Researcher: Let's start with the surface. The target is the GlcG protein from Nitratireductor, and the binder is a 64-residue minibinder. What does it cover?

Modeller: Two neighbouring regions. The binder's first strand runs beside the target's first strand, and its long first helix lies across a largely apolar helical surface edged with polar and charged groups. A loop and a second helix extend that contact. All of this is computed, not measured: the poses are models, and each change in binding is read from how a structure prediction model scores the variant's interface.

Researcher: Here are the sequences, so we can name residues.
Target: MNSVTNIDLETTIRLLGLCAERAGEIGVAMSFSVVDTAGHPVAIHRMDGAGWATLGFAQGKATAAAAMRMPSADLGTRWKDFPALTTAATVLNNGHFVPLPGGFPLKVDGVVVGAIGASGGTGAQDADACLTGIAKLGGLDPQQ
Starting binder: VVREVDDSEDPEARLKRKRNRALRALFDKFMKKGTEPSDEQVREFLRRVAEMDDDDDDDDEDLF

Structure prediction before any mutation:
Amino acid sequence: MNSVTNIDLETTIRLLGLCAERAGEIGVAMSFSVVDTAGHPVAIHRMDGAGWATLGFAQGKATAAAAMRMPSADLGTRWKDFPALTTAATVLNNGHFVPLPGGFPLKVDGVVVGAIGASGGTGAQDADACLTGIAKLGGLDPQQ
Amino acid sequence: VVREVDDSEDPEARLKRKRNRALRALFDKFMKKGTEPSDEQVREFLRRVAEMDDDDDDDDEDLF
Repeated sequence: MNSVTNIDLETTIRLLGLCAERAGEIGVAMSFSVVDTAGHPVAIHRMDGAGWATLGFAQGKATAAAAMRMPSADLGTRWKDFPALTTAATVLNNGHFVPLPGGFPLKVDGVVVGAIGASGGTGAQDADACLTGIAKLGGLDPQQ
Repeated sequence: VVREVDDSEDPEARLKRKRNRALRALFDKFMKKGTEPSDEQVREFLRRVAEMDDDDDDDDEDLF
């Protein structure tokens, strides 16, 4: 029997709400996407006023973090001089691979169970909203 | 917080995880080298990934 542990929907909805609350405190309308360990969407949360393109960017950041099991900003830093690797990753993920700040793997007891991504602010604002939501939620491993 | 999923009941997800494991292995290899894969190496990688299926446990060991 092969089993995989994924974030559940109830936790996803709570996380998205907490991240959106933080984006509101910052004064920025964002989109958020949570994906499972295969990079398949669990839920998407587009705040009123967030531009339509923010949905795709949030999903791409989440998918990249899930695929590579590291923050999407770290991917951007490590892969900046490796466009062939970035191209391969983008092809494999059907265009959903955005190695920019704002995507984070979600972990429980050291195991990746999904990922979240955000878009709509600066890279730092996108990351702030995700990290604040993760920290407030409880039950997920802390981000380093 | 989490739910357990029988991977055999979602072959698309199983294949996607398998392909992403291969991607991580490619990434690790060329990050250690400090150089890009050649065009031939990228084409070979993408061809092998396209030929993967979801039913072979022994092939997963060869990808690591």
This binder is our first parent. Take R17→M in helix 1. Binder R17 lies against V4, T37 and A38 of the target. Is predicted binding lower or higher after the edit?

Modeller: Much lower, by prediction, so the parent stays. The model finds no placement of the variant it trusts, so M17's contacts can't be read. Methionine gives up arginine's positive charge, which may matter, but R17 has no charged partner in the model, so the size of the loss isn't explained.

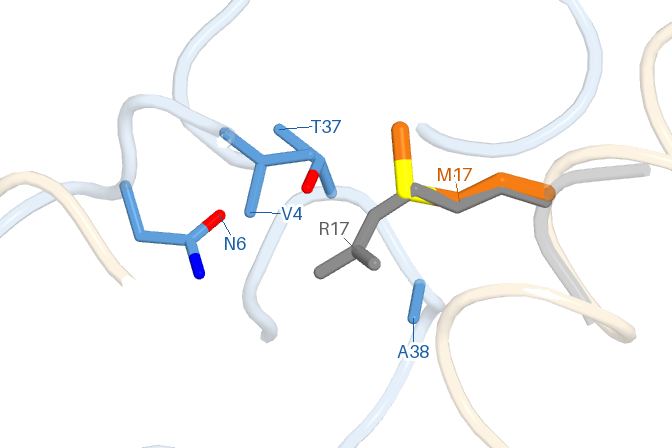
R17→M on the binder, with target residues V4, N6, T37 and A38; the old side chain is gray, the new one orange and the target blue. Dashes in these pictures mark polar contacts in a single prediction; some don't hold up in repeat predictions, and the text doesn't count them.

Researcher: Next, R19→H/L23→A/R24→E/E36→A. R19 only grazes L92. L23 sits against M68, A89 and L92. R24's side chain hydrogen-bonds to the backbone of A67 and lies along M68 and R69, with its charge close to R69's like charge. In the loop, E36 covers F82, P83 and A84, and its side chain hydrogen-bonds to the backbone of A84 and L85. What is the net effect on binding?

Modeller: A large net loss, as predicted, and the parent is unchanged. No dependable pose emerges to show the new contacts. L23→A removes apolar bulk and E36→A removes a hydrogen-bonding side chain, so both are plausible contributors, but the four edits can't be separated.

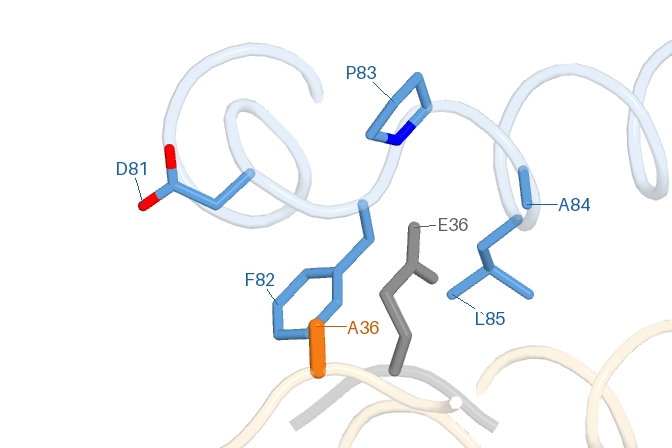
E36→A on the binder, with target residues D81, F82, P83, A84 and L85.

Researcher: V5→A, in the first strand. V5 pairs with target V4 through backbone hydrogen bonding. Is it correct to say the variant is predicted to outperform the parent?

Modeller: Incorrect; it is predicted to underperform badly, and the parent stands. The interface is not modelled with confidence. Alanine still has a backbone that could pair with V4, so the smaller side chain is the likelier problem.

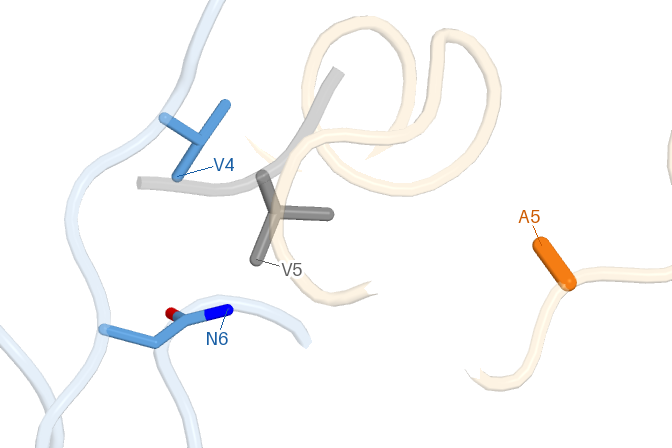
V5→A laid onto the parent's pose, with target residues V4 and N6.

Researcher: D7→S/K16→R/R17→E/E36→D. D7 pairs with N2 through the backbone and rests on N2 and V4. K16's side chain hydrogen-bonds to N93 and to the backbone of A38. R17 and E36 have the contacts we've described. How would you categorise this set?

Modeller: Strongly affinity-reducing, in the prediction. The parent remains, and the variant's own contacts are too uncertain to describe. R17→E reverses a charge at a position where methionine also fares badly, so it is a reasonable suspect, though nothing here isolates it.

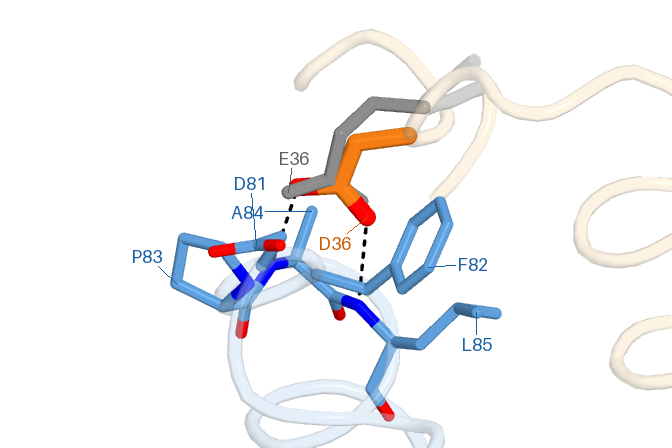
E36→D on the binder, with target residues D81, F82, P83, A84 and L85.

Researcher: S8→P/L26→W/F27→W/M31→W. S8 has no steady target contact. L26 rests on L85, F27 on M68, W79 and L85, and M31 on R78 and F82. If the binder carried all four, would its predicted binding get stronger?

Modeller: No, it is expected to weaken, though less drastically than in the variants so far. The parent carries on. The model can't place this interface reliably either. Three tryptophans on one helix add a lot of bulk, so crowding is a fair guess, with no way to say which edit matters most.

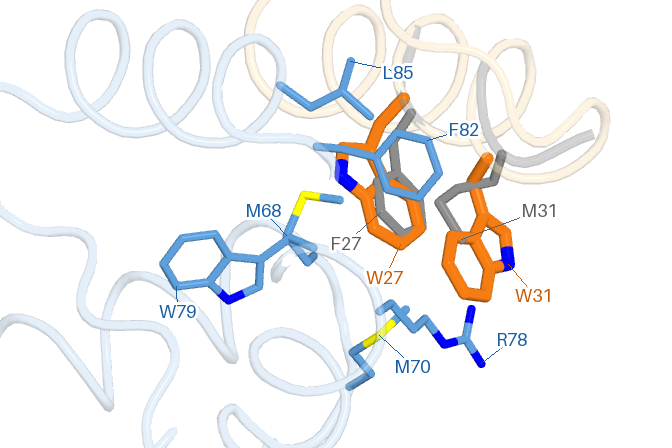
F27→W and M31→W on the binder, with target residues M68, M70, R78, W79, F82 and L85.

Researcher: D7→N/R14→L/L26→M/E36→D. R14 has no steady target contact. D7 sits by N2 and V4, L26 by L85, and E36 by F82, P83 and A84. What's the likely effect?

Modeller: Likely a large loss in binding, by prediction, so the parent is kept. There is no trustworthy pose to compare. Two of the swaps, L26→M and E36→D, are conservative, and the known contacts don't explain so large a drop.

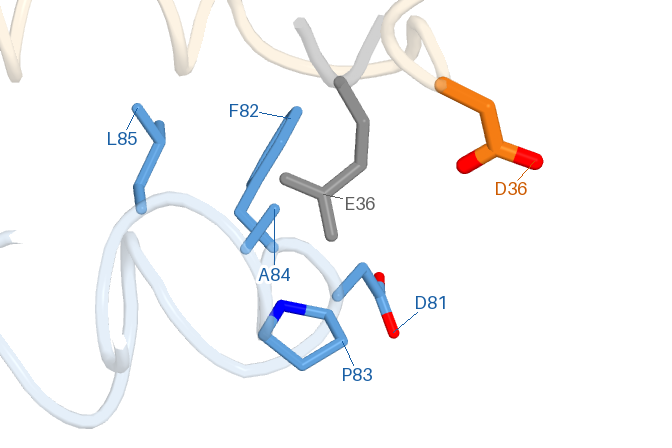
E36→D laid onto the parent's pose, with target residues D81, F82, P83, A84 and L85.

Researcher: A single edit now, E12→K. E12 lies against target H40. Is predicted binding lower or higher?

Modeller: Much lower in the prediction, and the parent holds its place. K12's contacts are unresolved. The edit swaps a negative charge for a positive one beside a histidine, which can itself carry positive charge, so a less favourable charge match is one possible reason.

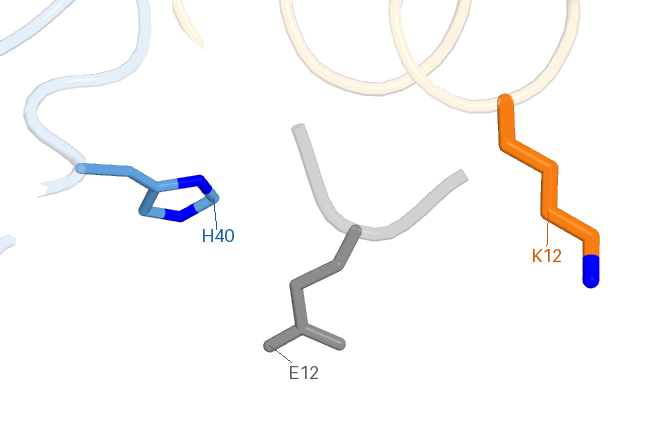
E12→K laid onto the parent's pose, with target residue H40.

Researcher: S8→Y, in the loop after the strand, where S8 makes no steady contact with the target. What is the net effect?

Modeller: A large net loss in predicted binding; the parent doesn't change. The variant's interface can't be modelled with confidence. With no contact at S8 to lose, the interface doesn't explain this. The tyrosine's bulk may disturb the loop, but that is only a guess.

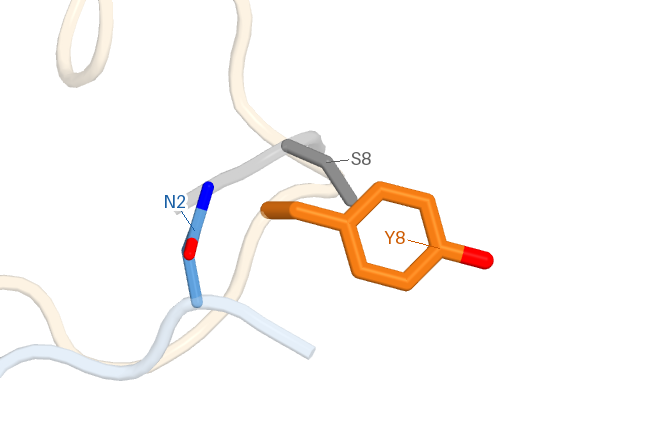
S8→Y laid onto the parent's pose, with target residue N2.

Researcher: V2→R/K16→I/R24→T/T35→S. V2 nestles against T5, N6 and V113. K16 and R24 make the side-chain hydrogen bonds we've covered, and T35 just reaches F82. Is it correct to say this variant is predicted to outperform the parent?

Modeller: Incorrect; it is predicted to fall far short, and the parent stays. Its new contacts can't be read from the model. The set puts a charge where an apolar side chain sat and removes two hydrogen-bonding ones, any of which could hurt, but the blame can't be divided.

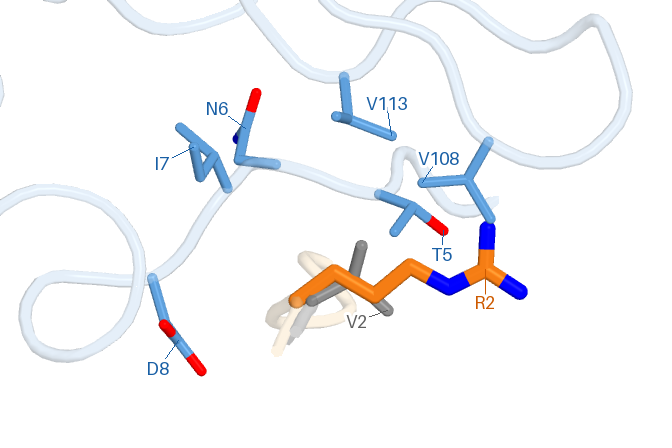
V2→R on the binder, with target residues T5, N6, I7, D8, V108 and V113.

Researcher: V1→A. V1 pairs with D8 backbone to backbone, and its backbone also hydrogen-bonds to D8 and T11. How do you categorise it?

Modeller: Affinity-neutral, as modelled, so the parent is not replaced. A1 keeps the backbone pairing with D8 and the hydrogen bond to T11, and also rests against T11. The important contacts here come from the backbone, which probably explains why a smaller side chain is tolerated.

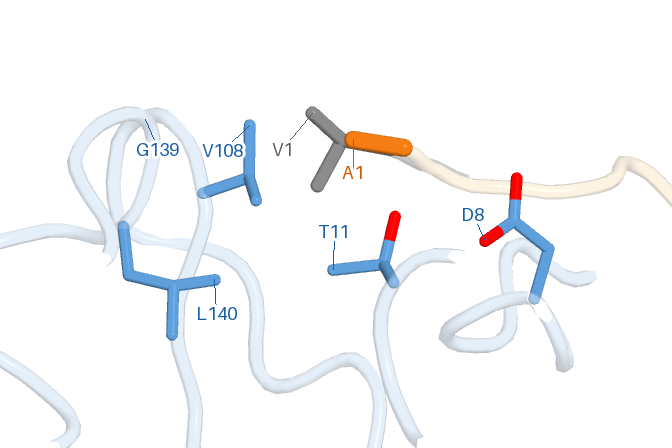
V1→A on the binder, with target residues D8, T11, V108, G139 and L140.

Researcher: M31→E, in helix 1. M31 covers R78 and F82. If the binder carried the edit, would its predicted binding get stronger?

Modeller: Yes, it is predicted to get stronger, and M31→E joins the parent. E31 forms a salt bridge with R78 and also contacts W79, while the contact with F82 goes. A negative side chain facing a positive one is the likely reason.

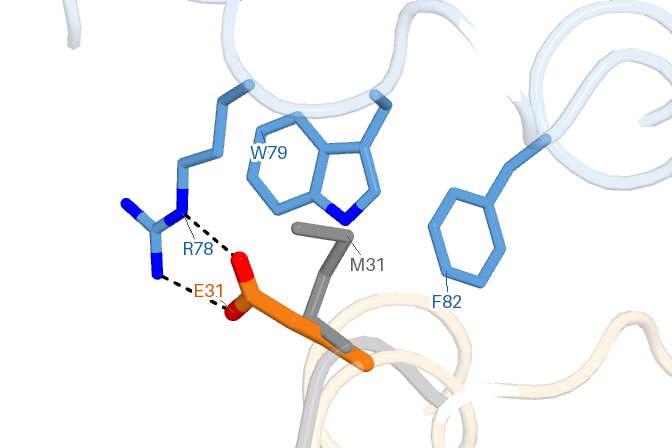
M31→E on the binder, with target residues R78, W79 and F82.

Researcher: With E31 in the parent, take E4→K. E4 is in the strand and lightly meets S3, V4 and T5. What's the likely effect?

Modeller: Likely no real change in predicted binding, so E4 stays in the parent. K4 meets the same three residues just as lightly. With so little contact at stake, reversing the charge probably has little to act on.

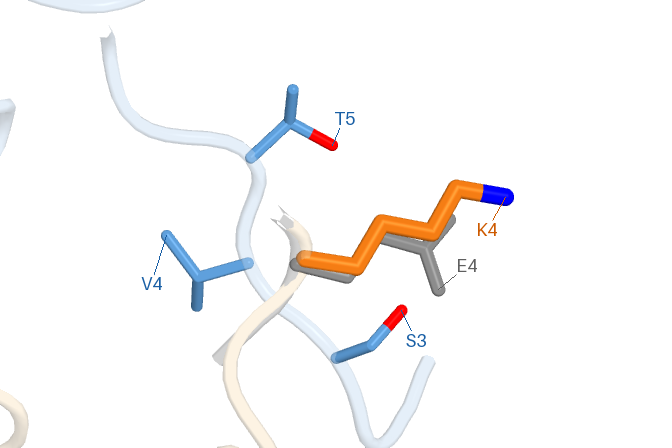
E4→K on the binder, with target residues S3, V4 and T5.

Researcher: Back to V5, which pairs with V4 through the backbone, this time as V5→I. Lower or higher?

Modeller: Neither; the predicted binding is essentially the same, and the parent keeps V5. I5 retains the backbone pairing and adds side-chain contact with V4. Isoleucine preserves the apolar bulk that alanine lacks, which may be why it is tolerated.

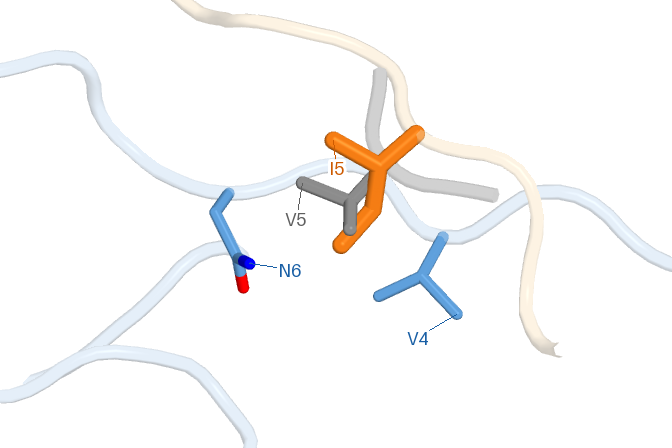
V5→I on the binder, with target residues V4 and N6.

Researcher: E36→D alone, then. E36 covers F82, P83 and A84, and its side chain hydrogen-bonds to the backbone of A84 and L85. What is the net effect?

Modeller: A net gain in predicted binding, and the parent now carries E31 and D36. D36 keeps every one of those contacts. Elsewhere, V42 in helix 2 gains A84 and A88, while E31 loses some of its contact with R78. The extra apolar contact at V42 may help; D36's own contacts don't account for the gain.

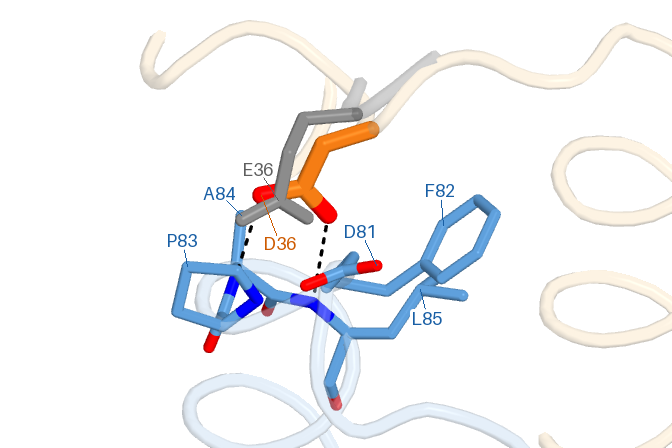
E36→D on the binder, with target residues D81, F82, P83, A84 and L85.

Researcher: D7→W. D7 pairs with N2 through the backbone and rests on N2 and V4. Is it correct to say this variant is predicted to outperform the parent?

Modeller: Incorrect; predicted performance is on par, so D7 stays. W7 keeps the backbone pairing, adds a side-chain hydrogen bond to the backbone of N2, and lies against N2 and S3. E31 regains contact with R78, but D6 loses M1. Gains and losses may simply offset each other.

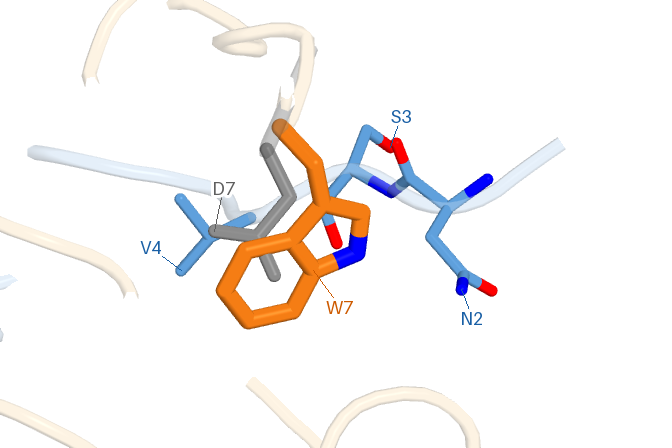
D7→W on the binder, with target residues N2, S3 and V4.

Researcher: P37→Y, next to D36. P37 sits against A84 and L85. Which category?

Modeller: Affinity-reducing, by prediction; the parent keeps P37. Y37 turns to F82 and leaves A84 and L85. Farther along, K16 loses its hydrogen bond to N93 while N20 gains one, L23 reaches W79, R19 loses L92 and F27 loses A89. The larger ring probably doesn't fit proline's small apolar site.

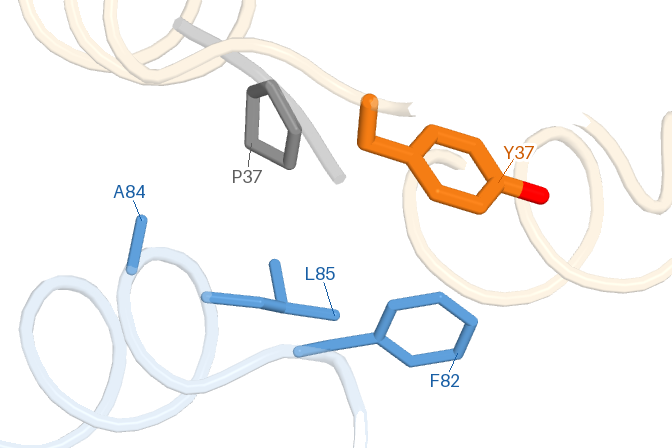
P37→Y on the binder, with target residues F82, A84 and L85.

Researcher: V5→I/A13→G/F30→Y/T35→K. V5 pairs with V4, A13 skims A38 and H40, F30 rests on L85, and T35 just reaches F82. Would all four together make predicted binding stronger?

Modeller: Yes, it is predicted to get stronger, and all four edits join the parent. I5 keeps the pairing and adds contact with V4, Y30 still rests on L85, and G13 and K35 touch what their predecessors did. E4 now contacts S3, V1 loses a backbone hydrogen bond to D8, and D10 comes near the like charge of D36 on the target. V5→I alone is neutral in an earlier parent, so the gain may lie in the other edits or the combination; the contacts don't settle it.

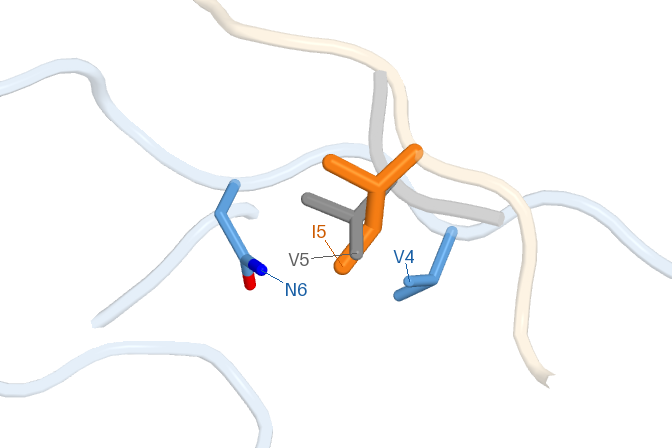
V5→I on the binder, with target residues V4 and N6.

Researcher: Y30→Q, testing that same helix position, where Y30 lies on L85. What's the likely effect?

Modeller: Likely a loss in predicted binding, so Y30 stays. Q30 makes only slight contact with F82 and L85. F27 gains R78 but loses A89, F45 gains A88, and E31 loses W79. Giving up an aromatic ring beside a leucine is the probable cost.

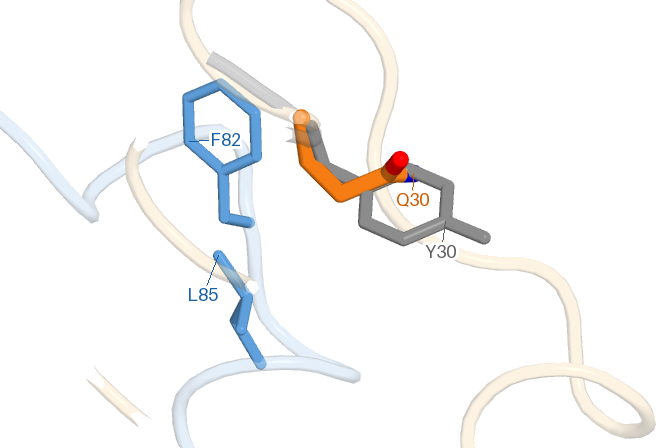
Y30→Q on the binder, with target residues F82 and L85.

Researcher: N20→A/L26→A/P37→A/L46→Y. N20 lies on A67, L26 on L85, P37 on A84 and L85, and L46, in helix 2, on V91. Lower or higher?

Modeller: Much lower, as predicted, and the parent is retained. Y46 reaches A88, V91 and L92, and A20 still rests on A67. But A26 only skims L85, and A37 only skims A84. K16 loses its hydrogen bond to N93, while R19 and L23 both lose L92. Less apolar cover around L85 is a likely contributor, though the edits aren't isolated.

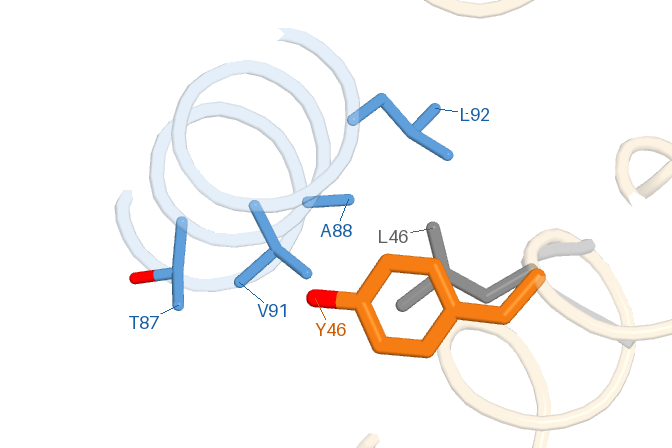
L46→Y on the binder, with target residues T87, A88, V91 and L92.

Researcher: So which design is best overall?

Modeller: The current parent, which differs from the starting binder by V5→I/A13→G/F30→Y/M31→E/T35→K/E36→D. It is predicted to bind far better than the start, with a confidently modelled interface. Whether it really binds is unknown.
Final binder: VVREIDDSEDPEGRLKRKRNRALRALFDKYEKKGKDPSDEQVREFLRRVAEMDDDDDDDDEDLF

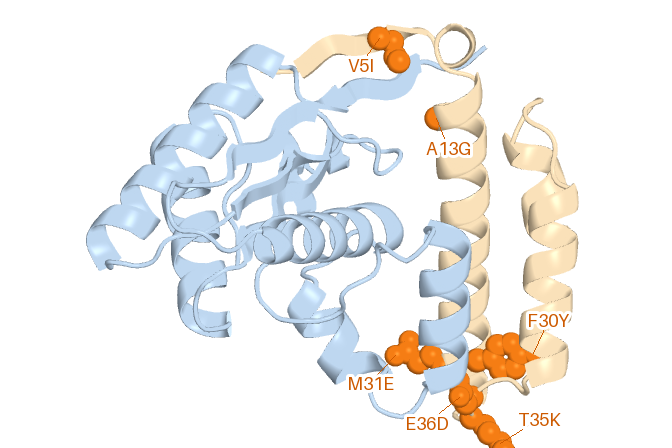
The whole final complex, with the target pale blue, the binder pale orange and the side chains that differ from the start as orange spheres.

Researcher: What does this target want from a binder?

Modeller: Along the target's first strand, the predictions favor backbone pairing at binder positions 1, 3, 5 and 7. Position 5 wants valine or isoleucine rather than alanine. Positions 1, 4 and 7 look forgiving, since V1→A, E4→K and D7→W are each neutral. An apolar residue suits position 2, though arginine there is tried only alongside other edits.

Researcher: And the helices and loop?

Modeller: On helix 1, L23, L26 and F27 supply apolar cover for M68, W79, L85, A89 and L92, and position 30 favors an aromatic ring over glutamine. Position 31 favors glutamate, which can pair with R78. Keep R17 and E12, whose single replacements by methionine and lysine are costly. K16 and R24 offer useful hydrogen bonds, but their replacements are never tested alone. In the loop, aspartate at 36 is favored on its own, even though it also appears in two losing sets, and proline at 37 is favored over tyrosine. On helix 2, V42, L46 and V49 add apolar contact, none of it tested singly.

Researcher: What should be avoided?

Modeller: The predictions disfavor trimming the apolar side chain at position 5, putting tyrosine at position 8 and reversing the charge at position 12. Stacking several tryptophans on helix 1 and thinning the cover over L85 also look unfavorable, but those come from combined edits, so hold them more loosely.